Designing a nanobody against a Dothideomycetes phosphotransferase domain

The binder covers a mixed surface of helices, strands and loops, with a hydrophobic cluster and several polar and acidic side chains. This surface belongs to the target, an aminoglycoside phosphotransferase domain-containing protein from Dothideomycetes. All structures and outcomes here are computed from models of the interface, not measured.

Target sequence: MTCIPGKTWHEGARGRFEQTRVTTVRSLARILSKGYIGDSSEPVVDGNLRPHLELLLSSEDDQIRRFHDVGRDLFSKLDRLKILPLFVSHFDLNDVNIMVDDNCEVSGIVDWELSTPLPFGMGFCRIHTLAGEFSEKKFHMPPQFEDAEKGFWQEIWDGIPRNVRELFQANPEVVQTAVTLGTLLNAFQLDEGKVGPYNPVVVEALPKLLSYRIPLIRRSDPPYSE

Starting nanobody: QVQLQESGGGLVQPGGSLRLSCAASGSTSSIFIMGWYRQAPGKQREQVATITSGGNTKYADSVKGRFTISRDNAKNTVYLQMNSLKPEDTAVYYCNALYYTGAFKAKMSWGQGTQVTVSS

Structure prediction before any mutation:
Amino acid sequence: MTCIPGKTWHEGARGRFEQTRVTTVRSLARILSKGYIGDSSEPVVDGNLRPHLELLLSSEDDQIRRFHDVGRDLFSKLDRLKILPLFVSHFDLNDVNIMVDDNCEVSGIVDWELSTPLPFGMGFCRIHTLAGEFSEKKFHMPPQFEDAEKGFWQEIWDGIPRNVRELFQANPEVVQTAVTLGTLLNAFQLDEGKVGPYNPVVVEALPKLLSYRIPLIRRSDPPYSE
Amino acid sequence: QVQLQESGGGLVQPGGSLRLSCAASGSTSSIFIMGWYRQAPGKQREQVATITSGGNTKYADSVKGRFTISRDNAKNTVYLQMNSLKPEDTAVYYCNALYYTGAFKAKMSWGQGTQVTVSS
């Protein structure tokens, strides 16, 4: 399988996007897994994440208010995130910000230098929309979704430092909280100290995106038939 | 907002030493990286050294073993100890800080720069 090199993933995989999904998402995970910073998350939680979530919880915007219950639950768990190490986290991972080579592997990420250190897990909040897709203003889980998601988390697991892996294995619910918080805050990013413009297609899908559970959590849940 | 003030530049002979200081003010609790960059005449600005709020450091290959970046968190000040200076270290040295403005948002502030000249 080949891609057009020097293009965004969207352009380089045109006509064969589904066939490239697993390869490109695994390649992205290998890059993200190396983002370990090793600093304490405490200053980030108290100085960055808490104020951001407080702005959402005080918002009178009807679309944001729909998520106040989730937001309050996440707020009650913020201090637990302080055990997680910081990782380099991009603000907008998508198929037009991810560059590919001729092997459909990631060759670059647009605006990577604007990435911020966030608790482990928060920077992976786009996995559900990278393994999935938006079409006709709705979120869909294509046939390759499960393989791409599985491949993503396998590459993260293999690529992170041993101490991070041990912490992850011991505290999967804390990492799940980080992913869910990342999903919420990424959908309602700030602009000049207040909630900026947001994508209504993403917000419409947000209840489904916030229901996402990482593989370690799903293995600990009771089986459920559909 | 974060404001940065550099000091400590000057003229020094080859093999000499200088210590640059950069004091941060304003929203200093939101800073997650501070660093030093330099720009020689006719060249692009290049990273010299960075330090995270937790003390993790990175250096350009050209200065490893000669320069040391350090941080005094209580004073919100970053230092660059420059030893064994060479004429090719001659440049304007800029302090910068990368700070949060939201969970996924950062801004960068720059100091005004301080001249370092290494000549015999």

Numbering is sequential along each chain. At the start, the binder's CDR1 loop meets target T116 and P117, CDR2 meets target D39, and CDR3 reaches from target N48 to the hydrophobic cluster. Each mutant is made from the baseline, the best design so far, and compared with it.

Problem: True or false: F104W would boost the binder's affinity for the target.

Solution: False; predicted affinity falls steeply. In CDR3, F104 sits among target F91, L118, M122, C125, G182, L185 and N186. Tryptophan leaves the binder without a reliable pose, suggesting that its larger ring does not fit this mostly hydrophobic pocket.

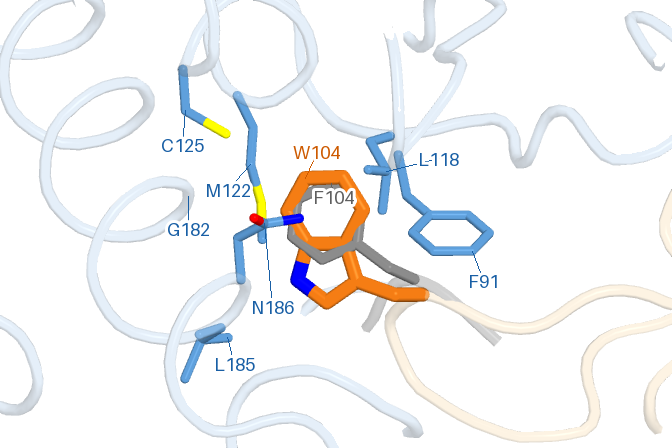
F104W is shown with the old side chain gray, the new one orange, and target residues including F91, L118 and L185 blue. In every panel, a dashed line is a polar contact in that particular model; some don't hold up in repeat predictions, and the text doesn't count them.

Problem: If we swap in F32L+N56S+Y100F, does the binder hold onto the target any differently?

Solution: Yes, it is predicted to lose much of its hold. In the baseline, F32 in CDR1 rests against target T116 and P117, N56 in CDR2 hydrogen-bonds to target D39, and Y100 in CDR3 leans on target N48. The mutant's placement is uncertain, and no single edit can be blamed.

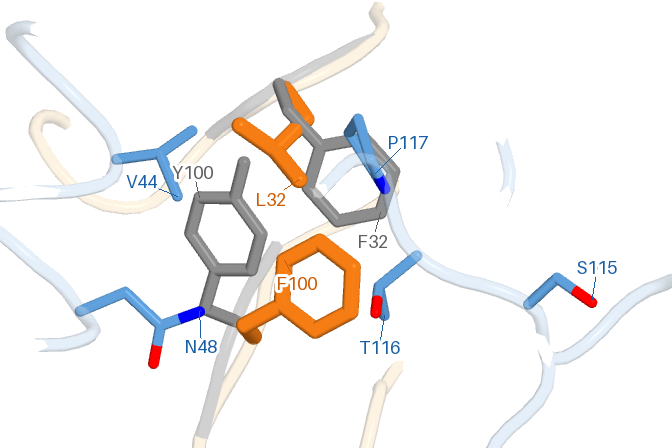
Y100F and F32L are overlaid on the baseline pose near target N48, T116 and P117.

Problem: Should T52I+N56P+T101P be avoided?

Solution: Yes, modelled binding drops sharply, with no dependable pose. T52 and N56 in CDR2 hydrogen-bond to target D39, while T101 in CDR3 only grazes target L190. The new side chains cannot donate those bonds, and two prolines may also distort the loops.

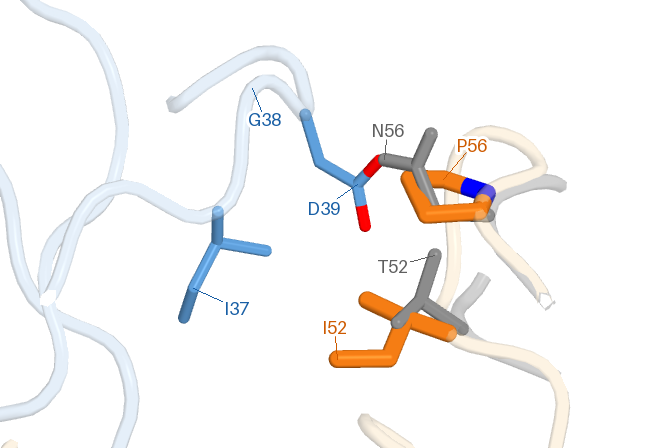
T52I and N56P are overlaid on the baseline pose beside target I37, G38 and D39.

Problem: Tell me whether S53N+F104Y+K105Y gains or loses affinity for the target.

Solution: It loses predicted affinity. Beforehand, S53 in CDR2 brushes target D39, F104 fills the pocket, and its neighbor K105 lies against target Q189. Burying a tyrosine hydroxyl at 104 may be costly, but the new contacts are uncertain and the other edits could contribute.

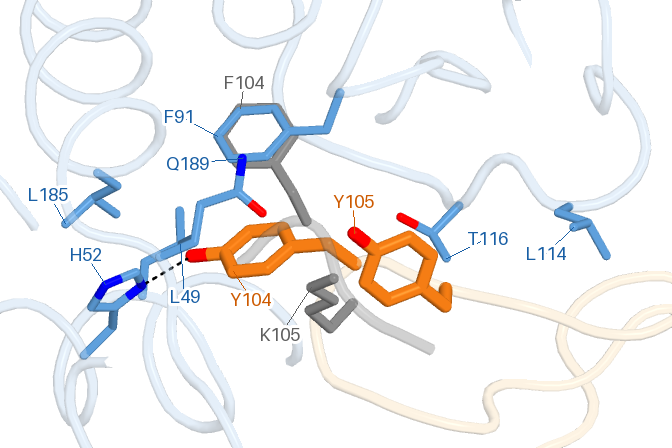
F104Y and K105Y appear with target H52, F91, L185 and Q189.

Problem: Does G102R leave the binder's affinity intact?

Solution: No, computed affinity drops greatly. G102 in CDR3 hydrogen-bonds through its backbone to target N48, whereas the mutant has no clear placement. Arginine may crowd the interface or disfavor a backbone shape that glycine allows.

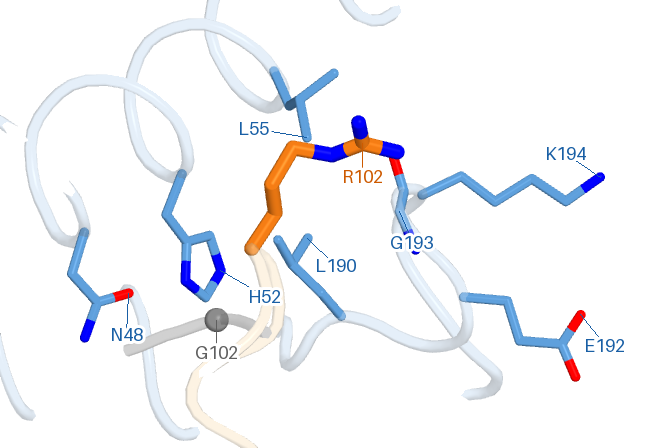
G102R is overlaid on the baseline pose near target N48, H52 and L190.

Problem: True or false: G54N+Y100R+T101M would raise affinity.

Solution: False; expected affinity goes far down. The backbone of G54 in CDR2 bonds to target D39, Y100 contacts target N48, and T101 skims target L190. No trustworthy pose remains. Losing glycine's flexibility or adding charge at 100 could be responsible, though the effects cannot be separated.

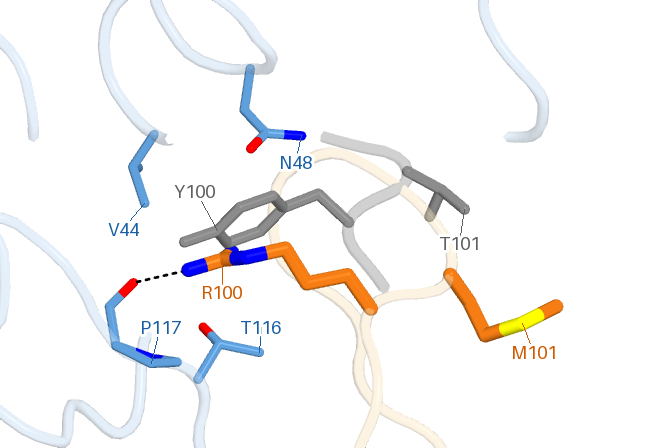
Y100R and T101M appear with target V44, N48, T116 and P117.

Problem: With F32R+G55N swapped in, does the binder hold on any differently?

Solution: Yes, its modelled hold is far weaker. F32 covers target T116 and P117, and G55 in CDR2 hardly reaches target D39. The mutant's contacts are unresolved, but charged arginine is plausibly a poor substitute for an aromatic ring against proline. G55N may also matter.

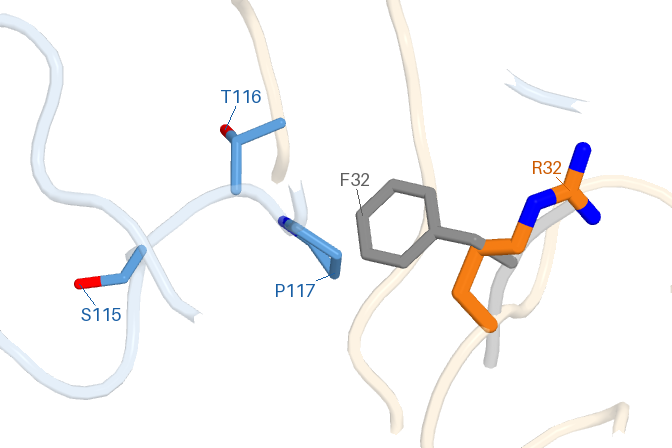
F32R appears with target S115, T116 and P117.

Problem: Should S53M+G55D+Y100L be avoided?

Solution: No, it boosts predicted binding and becomes the baseline. Where Y100 rested on target N48, L100 also engages V44, T116 and P117, so branched, nonpolar leucine may fit this spot better. Binder M53 keeps a faint contact with target D39 and adds one with L86, while binder D55 has no stable partner.

The gain comes although binder T52 and N56 lose their hydrogen bonds to target D39, and binder A103 loses its packing against target H52. None of the three edits can be credited alone.

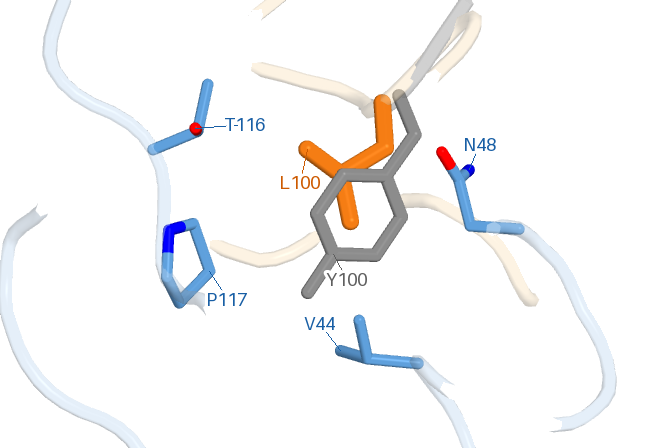
Y100L appears with target V44, N48, T116 and P117.

Problem: Tell me whether F104W gains or loses affinity on this baseline.

Solution: It loses a great deal of predicted affinity. F104 still occupies the same target pocket, and tryptophan again yields no reliable pose. The edits elsewhere apparently make no extra room for it.

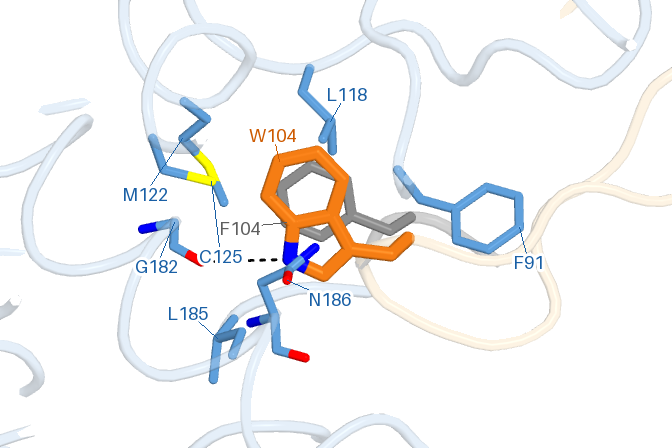
F104W appears among target F91, L118, M122 and L185.

Problem: Does T101V+F104W leave affinity intact?

Solution: No, computed affinity plunges and the pose becomes uncertain. Binder T101 only brushes target N48 and L190, whereas F104 is surrounded by the pocket. F104W alone causes a large loss, so this says little about valine.

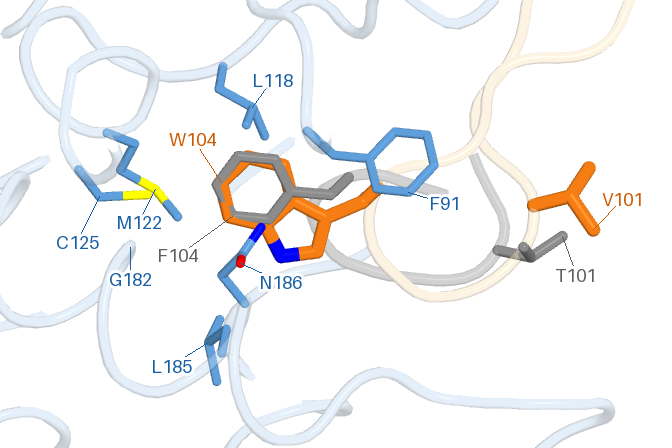
F104W and T101V appear with target F91, L118, L185 and N186.

Problem: True or false: A103P would boost affinity.

Solution: False; predicted affinity is much lower. A103 in CDR3 nestles against target L185 and makes a backbone hydrogen bond to target H52. The mutant cannot be placed reliably, perhaps because proline, rigid and lacking an amide hydrogen, disturbs the backbone beside F104.

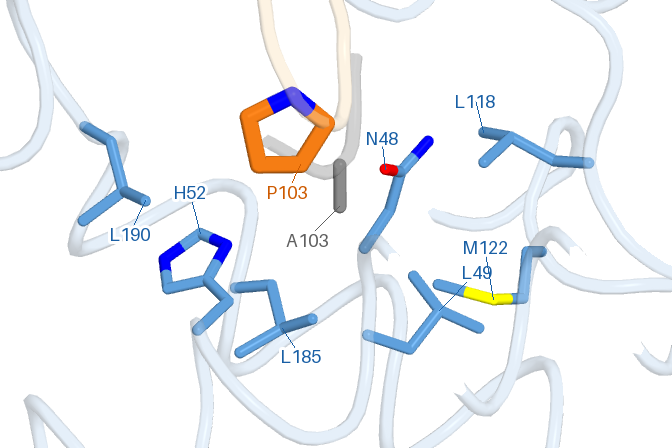
A103P appears with target N48, H52 and L185.

Problem: If we swap in F32L+G102L+F104W, does the binder's hold change?

Solution: Yes, it is expected to hold far less well. In the baseline, F32 lies on target T116 and P117, G102 grazes target N48, H52 and L190, and F104 fills the pocket. No clear pose survives. Tryptophan could account for this, leaving the cost of each leucine unknown.

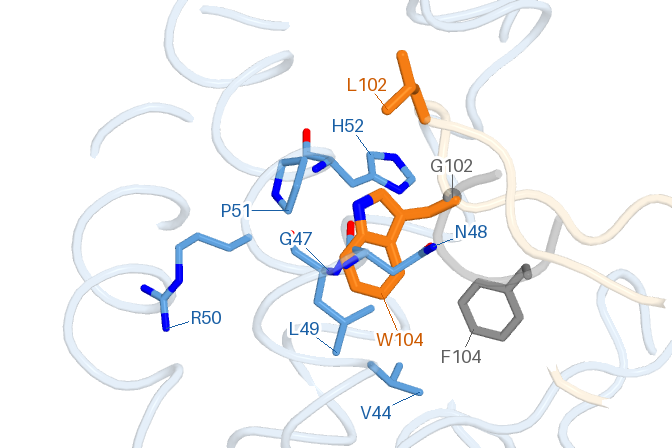
F104W and G102L are overlaid on the baseline pose near target N48, L49 and H52.

Problem: Should N56L+L100F+G102D be avoided?

Solution: Yes, modelled binding drops heavily, and the new contacts are uncertain. Binder N56 only skims target I37 and G102 makes light contacts, but L100 fits against target V44, N48, T116 and P117. A ring at 100 or a charged side chain at 102 might disrupt CDR3, though neither is isolated here.

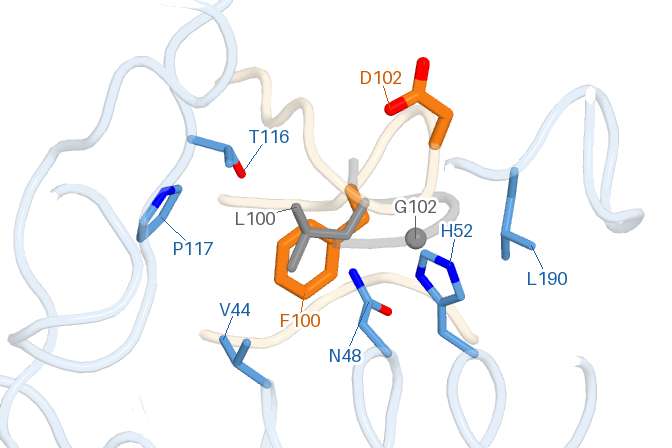
L100F and G102D appear with target V44, N48, H52 and P117.

Problem: Tell me whether L100T gains or loses affinity.

Solution: It loses affinity by a wide predicted margin, with no dependable pose. Threonine is shorter and more polar than leucine, and probably cannot span the space between target V44, N48, T116 and P117.

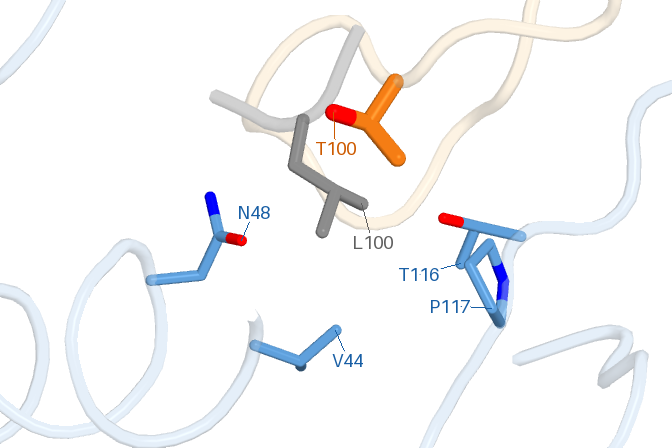
L100T appears with target V44, N48, T116 and P117.

Problem: Does S30L+T101V leave affinity unchanged?

Solution: No, predicted affinity actually increases, and both edits join the baseline. In CDR1, S30 only grazed target N48, whereas L30 settles against target G47. Binder V101, like threonine, just brushes target N48 and L190, and binder M53 gains packing against target P117. Leucine's added nonpolar surface is a plausible cause, but valine may contribute.

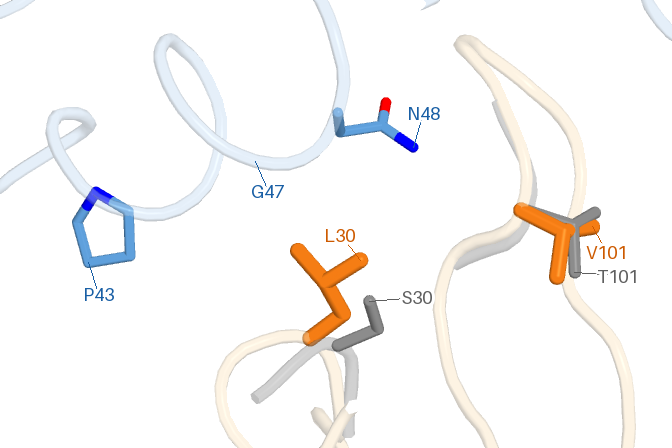
S30L and T101V appear with target P43, G47 and N48.

Problem: True or false: M53I would boost affinity.

Solution: True, predicted affinity rises greatly, making this the baseline. In CDR2, M53 lay against target I37, L86 and P117, while I53 meets target P43. Binder L30 shifts from target G47 to V44, binder F32 trades target T116 for D39 and V44, and binder L100 leaves target V44. The shorter, stiffer isoleucine seems to reseat the binder against this nonpolar stretch of helix.

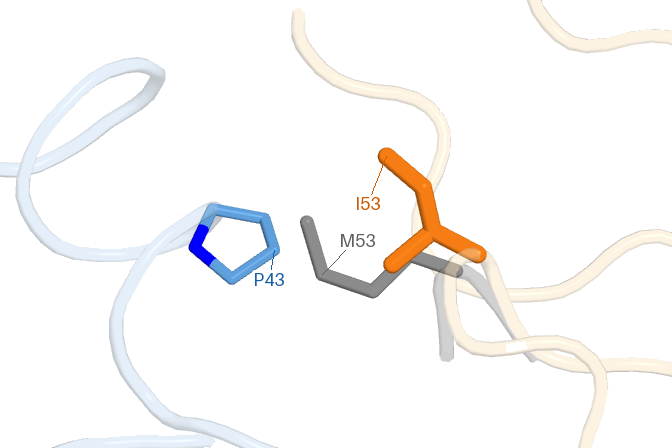
M53I appears beside target P43, with the previous binder overlaid on the new pose.

This mutant is the best design overall. It carries S30L+S53I+G55D+Y100L+T101V relative to the start and is predicted to bind far better, with a confidently modelled interface.

Final nanobody: QVQLQESGGGLVQPGGSLRLSCAASGSTSLIFIMGWYRQAPGKQREQVATITIGDNTKYADSVKGRFTISRDNAKNTVYLQMNSLKPEDTAVYYCNALYLVGAFKAKMSWGQGTQVTVSS

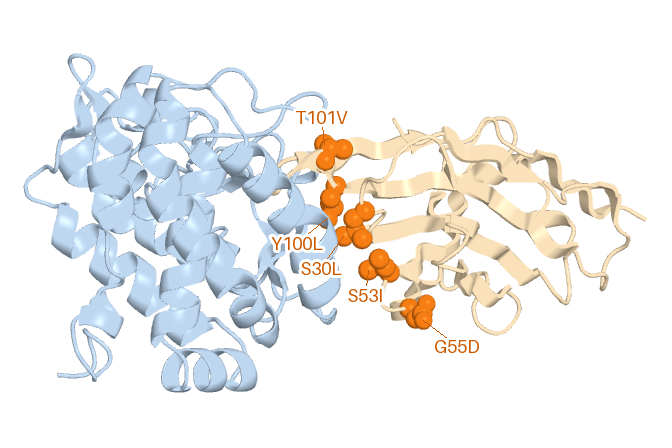
The whole final complex is shown with the target pale blue, the binder pale orange, and side chains that differ from the start as orange spheres.

The predictions favor a binder anchored by phenylalanine at 104, in the target pocket around F91, L118 and L185. Beside it they favor small residues, G102 and A103, whose backbones bond to target N48, H52 and T116. Branched hydrophobic side chains suit binder positions 30 and 53, against the target's P43 and V44 patch, and leucine suits 100, against target N48 and P117. Aromatic F32 spans target D39, V44, L86 and P117.

Polar contacts complete the final model: binder T52 and N56 again hydrogen-bond to target D39, and binder K105 and K107 form salt bridges with target D191 and E192, respectively. The predictions argue most directly against tryptophan at 104, proline at 103, arginine at 102 and threonine at 100. The other disfavored edits appear only in combinations, so their individual effects remain open.